Side-chain changes in an antibody against a phage ABA sandwich protein

The target is a phage ABA sandwich domain-containing protein from Bacillales.

Target sequence: MDKIDVIARRILGWKQNSLHKWYNHEEGLFIENFNPYENMEHAMLIVSRLERFGFHYTKQSETEACFSNAYVKECSSGDTLALAITNAAYSLAEVNTISSEWL

Starting antibody Fv: VH: QVQLVQSGAEVKKPGASVKVSCKASGYIFTYSIINWMRQAPGQGLEWMGWITPYKGKTTYADKFQGRVTFTLDTSISTAYMELSRLRSDDTAVYYCARHHFLFRYLLYWGQGTLVTVSS VL: DVVMTQSPLSLPVTLGQPASISCRSSQSYVNSHGVDFYHWYLQKPGQSPQLLIYLASRRASGVPDRFSGSGSGTDFTLKISRVEAEDVGVYYCMQLYDILLTFGQGTKLEIK

Here is the predicted structure of the unmutated complex.
């Protein structure tokens, strides 16, 4: 499972249909060409989702981002802010490698 | 498959200590949040606190502050709960459970460890 | 010092009939985005608790659709549309906000 799939499923709660398109069933919307590593608007969907569930987002710089709550602080770097955000989110999702959790 | 396997039943005298282990498998133990609960016979669930392997942070419920200690051995993916100065009303089944990082529910529970405190 | 009050504490139900369990917290834990960290568990006899409902109203994987949850703020309800023999056990509500977890006292469901 690639990193974008992990983020979409485990953080954003999206599913793929039979045509491999991402579907956000909570909003009733399809997402085209989801790539938060390259698209800042897609990276901000991750930020909004994590904030909704109690994480605090911190922009440390244009190349470093953090997500924190009472339990954990995960910071990552990247050549762009979108990369940094996405790397930090992937690290959070990676520690929860539960393949069957659909909701 | 995520599993939490706890150590076996214990019988203790008042004033002693008990240490219960909770071994995790089937997931990356880093950043896991392990909660400890207990359940006295015929009674409800009672939260004791949590520990995370990430930076070894702990929180104890007020009732147990000063008597309970949570520790970890990350090399064997094991969490420990130690309760000291045991009393007869500490007789209970003790559970560990993994805290979901986003939705904060307890999906995976250990099988429970009966600790009996009697003279 | 949040208090979670469940009612009833004992719930005898005729097989096939509906059941309802309520839970009230002394303080609201809905976050600024409208999320209720409020969950329901069933502990069947001799077993560890199992997750039924999370975030007040979402069914956990494998939970039959006869189970439903509702409510927000301080008042939450678990409903079973048609009680089956396998539903026997103790039901717990749980609230988590920030770092604290609190369980209700439990509701023992039995078949009459």
């Amino acid at each position: 499972m690639d990193k974008i799939d992990v983020i979409a499923r485990r953080i954003l709660g999206w599913k793929q249909n039979s045509l491999h398109k991402w579907y956000n069933h909570e909003e009733g919307l399809f997402i085209e060409n989801f790539n938060p590593y390259e698209n800042m608007e897609h990276a901000m969907l991750i930020v909004s989702r994590l904030e909704r569930f109690g994480f605090h987002y911190t922009k440390q710089s244009e190349t470093e981002a953090c997500f924190s709550n009472a339990y954990v602080k995960e910071c990552s770097s990247g050549d762009t802010l979108a990369l940094a955000i996405t790397n930090a989110a992937y690290s959070l999702a990676e520690v929860n490698t539960i393949s069957s959790e659909w909701l | 498959q995520v599993q939490l396997v706890q150590s076996g039943a214990e019988v203790k005298k008042p004033g002693a200590s008990v240490k219960v282990s909770c071994k995790a498998s089937g997931y990356i133990f880093t950043y896991s949040i392990i909660n400890w609960m207990r359940q006295a016979p015929g009674q409800g669930l009672e939260w004791m606190g949590w520990i995370t392997p990430y930076k070894g942070k702990t929180t104890y419920a007020d009732k147990f502050q000063g008597r309970v200690t949570f520790t970890l051995d990350t090399s064997i993916s094991t969490a420990y709960m130690e309760l000291s100065r045991l009393r007869s009303d500490d007789t209970a089944v003790y559970y560990c459970a993994r805290h979901h990082f986003l939705f904060r529910y307890l999906l995976y529970w250990g099988q429970g460890t009966l600790v009996t405190v009697s003279s | 010092d949040v208090v979670m009050t469940q009612s009833p504490l004992s719930l005898p139900v005729t097989l096939g009939q509906p059941a309802s369990i309520s839970c009230r917290s002394s303080q609201s834990y809905v976050n600024s985005h409208g999320v209720d960290f409020y969950h329901w568990y069933l502990q069947k006899p001799g077993q560890s608790p199992q997750l039924l409902i999370y975030l007040a109203s979402r069914r956990a994987s494998g939970v039959p659709d006869r189970f439903s949850g509702s409510g927000s703020g301080t008042d939450f309800t678990l409903k079973i549309s048609r009680v089956e023999a396998e539903d026997v056990g103790v039901y717990y509500c749980m609230q988590l906000y920030d770092i604290l977890l609190t369980f209700g006292q439990g509701t023992k469901l039995e078949i009459k």

Every structure and binding outcome described here comes from computation, not experiment.

Step 1 makes two mutations in CDR-H2, H:Tyr54→Trp and H:Lys55→Trp (H: and L: mark the heavy and light chains, target residues have no prefix, and each chain is numbered sequentially). Per the model, the pair probably lowers affinity. H:Tyr54 rests against Val72 and Lys73, whereas its replacement finds no stable partner. H:Trp55 reaches Tyr71 and Val72, apparently without making up the loss. The starting design remains the parent sequence, the best so far and the base for the next mutation.

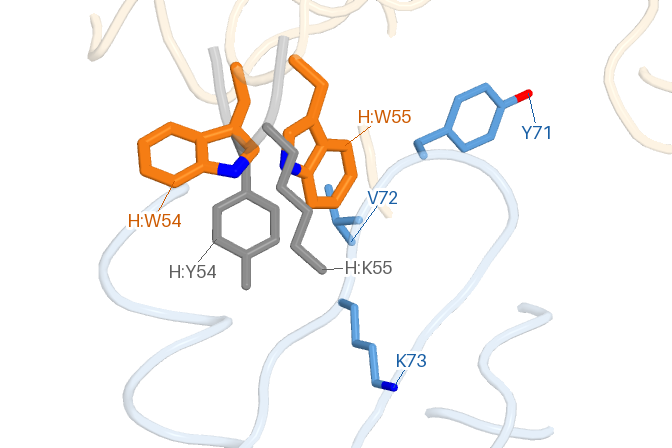
H:Tyr54→Trp and H:Lys55→Trp, with old side chains in gray, new ones in orange, and target Tyr71, Val72 and Lys73 in blue. Here and below, any dashes link polar atoms that lie close in one sampled model; some don't hold up in repeat predictions, and the text doesn't count them.

Step 2 tries H:Lys55→Asp. Put simply, it is predicted to make the antibody stick less tightly. Neither side chain holds a lasting contact with the target, but the charge reversal shifts the binding pose, and H:Tyr54 leaves Val72 and Lys73. Step 1 loses the same packing, which suggests that it matters.

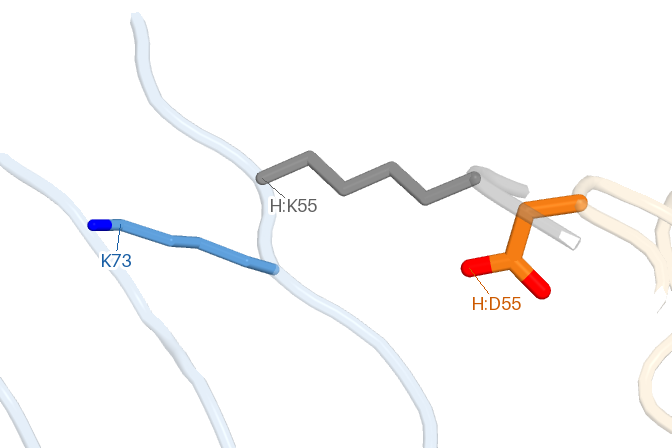
H:Lys55→Asp, shown with target Lys73.

Step 3 introduces H:Tyr31→Arg in CDR-H1. In predicted binding, the variant is improved. The tyrosine lies against Val72 and Val95. Arginine keeps the Val95 contact and adds salt bridges to Glu74 and Glu94, so a long, positive side chain seems to suit this acidic patch. This variant becomes the parent sequence.

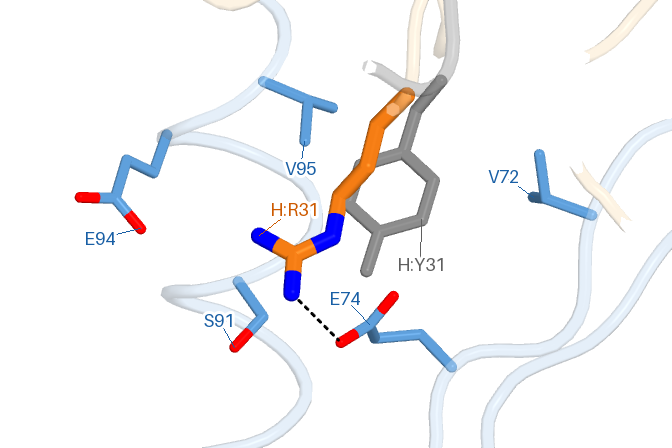
H:Tyr31→Arg among target Val72, Glu74, Ser91, Glu94 and Val95.

Step 4 makes H:His99→Met in CDR-H3. This variant is expected to be a stronger binder than the parent sequence. Both residues press against Tyr71, and nearby H:Arg31 now packs against Ser91. Flexible, nonpolar methionine may fit the aromatic ring better than the more polar histidine does. The mutation is carried forward.

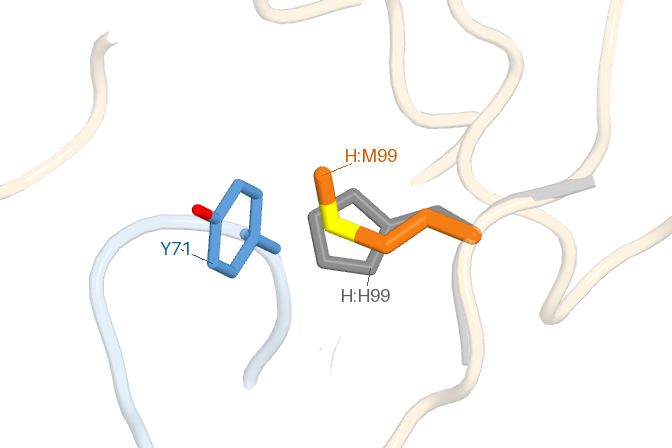
H:His99→Met beside target Tyr71.

Step 5 tests L:Leu96→Val in CDR-L3. The modeled complex suggests that binding is essentially unchanged. Either side chain only grazes Tyr71, so there is probably little to lose by shortening it. The parent sequence stays as it is.

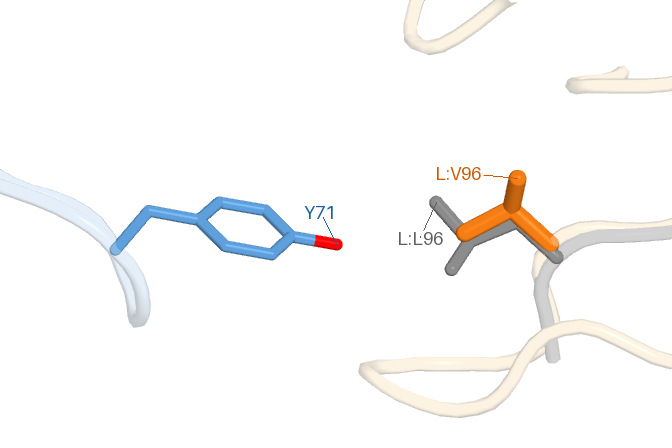
L:Leu96→Val near target Tyr71.

Step 6 makes H:Phe101→Val in CDR-H3. Per the model, this probably lowers affinity sharply. The phenyl ring sits in a hydrophobic pocket formed by Ile11, Phe55, Leu92 and Ala93. Valine touches Val95 and Asn96 instead, and neighboring H:Leu102 loses Ile11. Although nonpolar, valine appears too short to fill the pocket, and it is not kept.

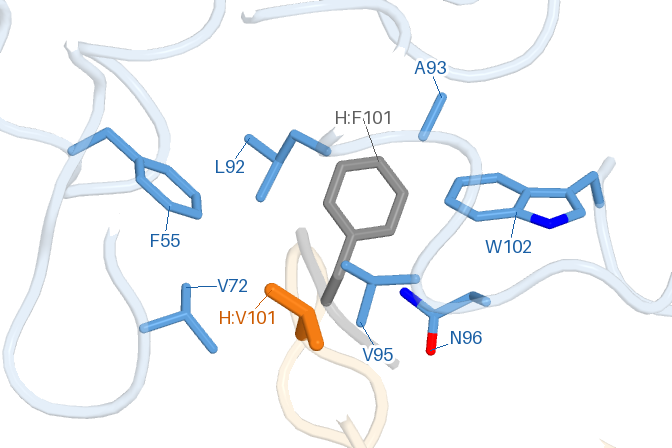
H:Phe101→Val with target Phe55, Leu92, Ala93, Val95 and Asn96.

Step 7 tries H:Phe101→Asp. In short, the antibody is predicted to hold the target far less tightly. Aspartate merely brushes Phe55, Asn69, Leu92 and Val95. The pose moves, and L:Asn31 loses its hydrogen bond to the Arg52 backbone. Besides giving up the ring's packing, the mutation puts a charge where shedding water is likely to be costly. Phenylalanine stays.

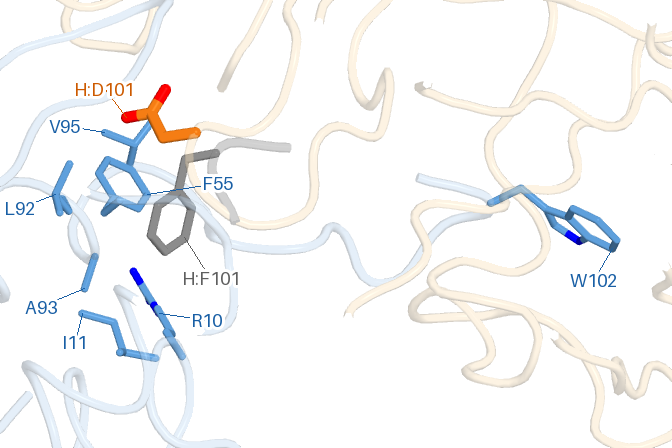
H:Phe101→Asp with target Ile11, Phe55, Leu92, Ala93 and Val95.

Step 8 changes the adjacent residue, H:His100→Gln. Computed binding is impaired. Histidine leans on the target's Trp102, while glutamine makes no persistent contact. A flat imidazole ring plausibly pairs with the indole better than a flexible amide can, and the histidine is retained.

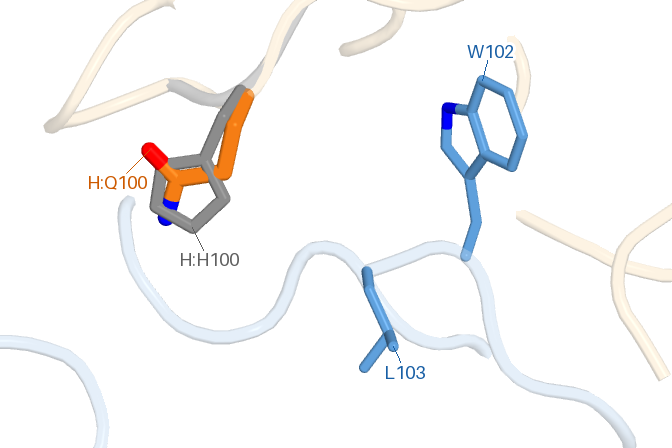
H:His100→Gln with target Trp102 and Leu103.

Step 9 makes H:Arg31→Lys. This variant is predicted to bind about as well as the parent sequence. In the current parent, arginine forms a salt bridge with Glu74 and a hydrogen bond to the Ser91 backbone. Lysine pairs with Glu94 and bonds to both the backbone and side chain of Ser91. Either long cation seems to serve, and arginine remains.

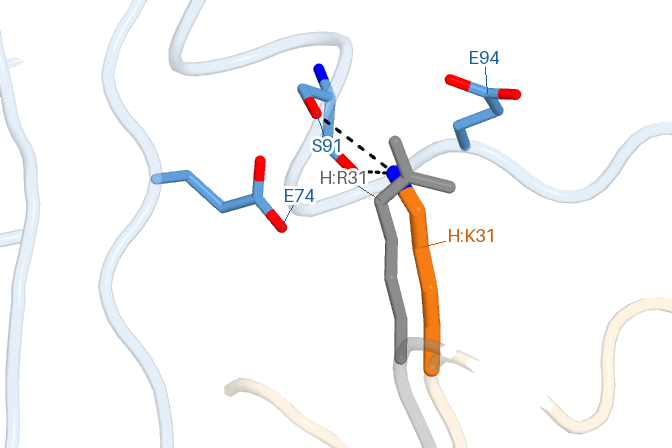
H:Arg31→Lys with target Glu74, Ser91 and Glu94.

Step 10 introduces L:Val35→Phe in CDR-L1. The modeled complex suggests that this loosens binding greatly. Both side chains lie against Arg52 and Phe53, so the local contacts do not explain the result. Farther away, H:Arg31 loses Ser91 and H:Ile28 loses Glu94, hinting that the extra bulk disturbs the fit across the interface. The mutation is dropped.

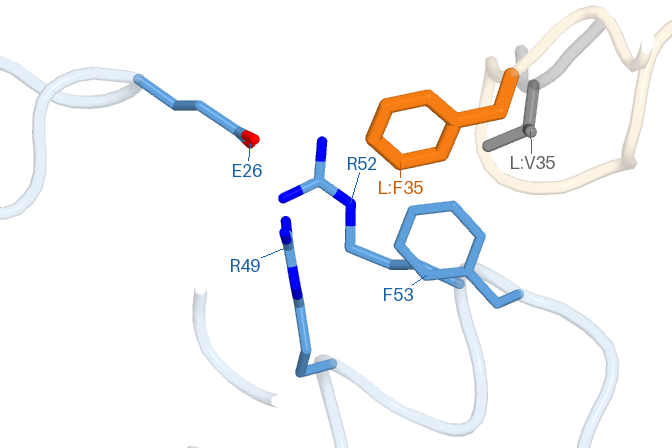
L:Val35→Phe with target Glu26, Arg49, Arg52 and Phe53.

Step 11 combines H:Arg31→Asn with H:Phe101→Trp. Per the model, the pair probably leaves affinity about where it was. Asparagine touches Val95 but gives up the Glu74 salt bridge and the Ser91 hydrogen bond. Tryptophan keeps the phenylalanine's pocket partners and extends to Leu50 and Asn96. A gain in the pocket may offset a loss at the acidic patch, but neither mutation is tested alone. Neither is carried forward.

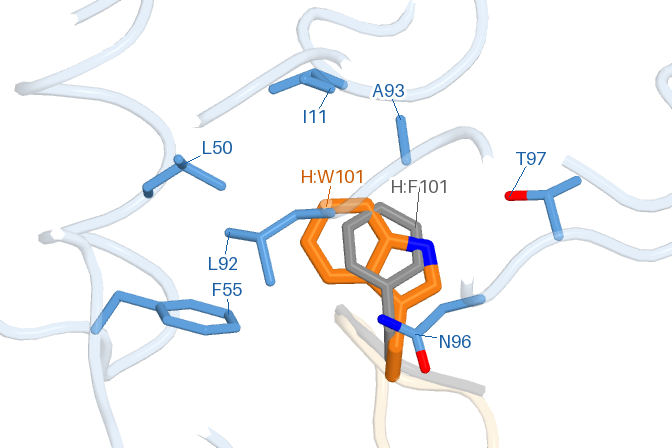
H:Phe101→Trp among target Ile11, Leu50, Phe55, Leu92, Ala93 and Asn96.

Step 12 pairs L:Leu96→Val with L:Ile99→Ser in CDR-L3. Put simply, the two are expected to make the antibody stick more tightly. L:Ile99 only skims Ala70 and Tyr71, whereas serine settles against Tyr71 and forms a backbone hydrogen bond with it, perhaps because a smaller residue lets the loop approach. L:Val96 still hardly meets Tyr71 and is neutral alone in step 5, so the serine is the likelier source of the gain. Both mutations enter the parent sequence.

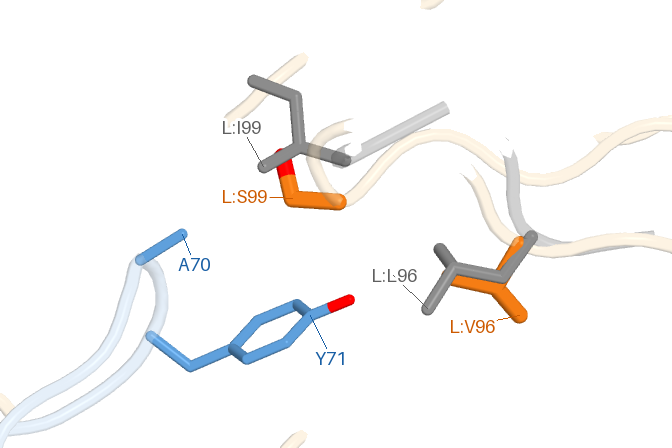
L:Leu96→Val and L:Ile99→Ser with target Ala70 and Tyr71.

Step 13 combines H:Ile33→Leu in CDR-H1 with H:Phe101→Val. Predicted binding is severely impaired. Leucine contacts Tyr71 as isoleucine does, but valine trades Ile11, Leu92 and Ala93 for Phe55 and Val72, and the antibody shifts on the target. Step 6 suggests that the valine alone could account for the loss, leaving the leucine's effect unknown. The parent sequence stands.

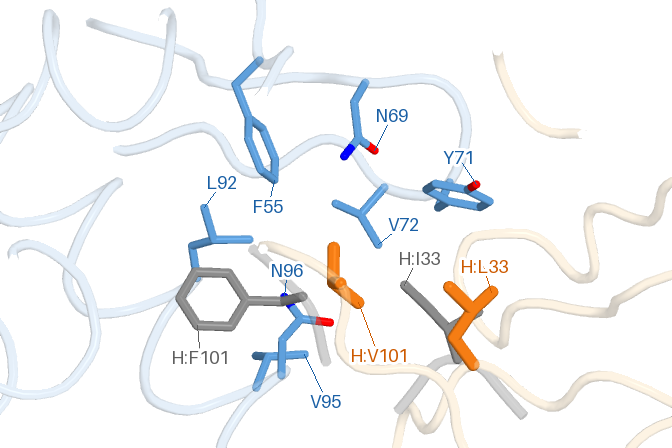
H:Ile33→Leu and H:Phe101→Val with target Phe55, Tyr71, Val72 and Leu92.

Step 14 makes H:Thr52→Trp in CDR-H2 and H:Leu102→Val in CDR-H3. This variant is computed to be a far weaker binder than the parent sequence. In the parent, H:Thr52 touches Tyr71 and hydrogen bonds to its backbone, while H:Leu102 nestles among Ile11, Phe53 and Phe55. The variant cannot be placed reliably on the target, so its contacts are unknown. Crowding by tryptophan or the shorter reach of valine could be responsible, and neither is kept.

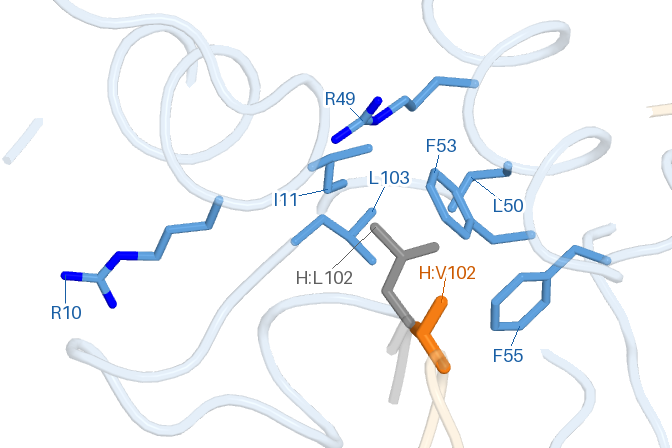
H:Leu102→Val with target Ile11, Leu50, Phe53 and Phe55.

Step 15 tests H:Ile28→Val in CDR-H1. The modeled complex suggests little change in binding. Isoleucine rests on Asn96, while valine makes only glancing contact with Glu94 and Val95. H:Arg98 and H:Phe101 pick up Asn96, which may compensate. The parent sequence is retained.

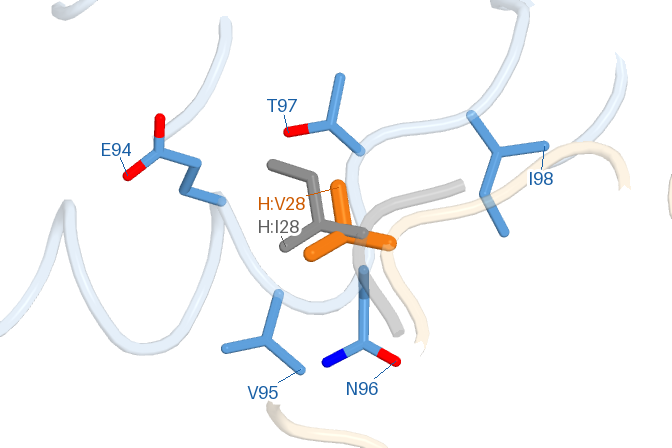
H:Ile28→Val with target Glu94, Val95 and Asn96.

The best design in the series is that of step 12, carrying H:Tyr31→Arg, H:His99→Met, L:Leu96→Val and L:Ile99→Ser. It is predicted to bind far better than the starting antibody, with a confidently modeled interface.

Final sequence: VH: QVQLVQSGAEVKKPGASVKVSCKASGYIFTRSIINWMRQAPGQGLEWMGWITPYKGKTTYADKFQGRVTFTLDTSISTAYMELSRLRSDDTAVYYCARMHFLFRYLLYWGQGTLVTVSS VL: DVVMTQSPLSLPVTLGQPASISCRSSQSYVNSHGVDFYHWYLQKPGQSPQLLIYLASRRASGVPDRFSGSGSGTDFTLKISRVEAEDVGVYYCMQVYDSLLTFGQGTKLEIK

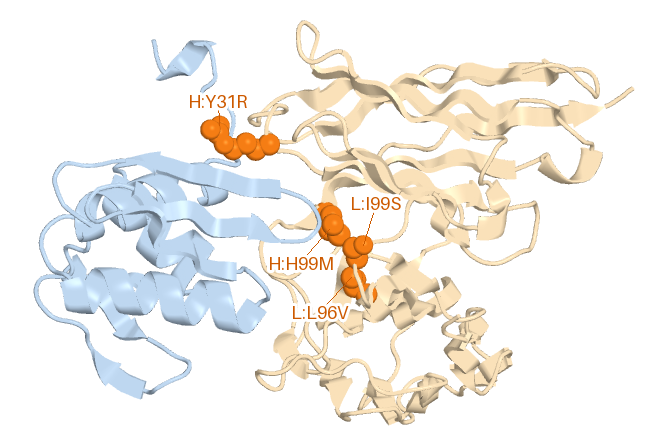
The final complex, with the target in pale blue, the antibody in pale orange, and side chains that differ from the start as orange spheres.

Against this target, the predictions favor a large aromatic residue at H:101 for the pocket around Ile11, Leu92 and Ala93. Phenylalanine serves well, and tryptophan is tolerated in the one pairing tried. They also favor arginine or lysine at H:31, facing Glu74 and Glu94. Tyr71 is best surrounded closely, with methionine at H:99 and a small serine at L:99 joining H:Ile33, H:Trp50, H:Thr52 and H:Arg104. Phe53 is covered by the nonpolar side chains of H:Leu102, H:Phe103, L:Val35, L:Phe37 and L:Leu55, most of them not varied here.

The predictions disfavor a small or acidic residue at H:101, a bulky ring at L:35, aspartate at H:55 and glutamine in place of H:His100. They also argue against tryptophans together at H:54 and H:55, and against tryptophan at H:52 combined with valine at H:102. The favored binder fills the hydrophobic pocket, meets the acidic patch with a positive charge, and fits snugly around Tyr71 and Phe53.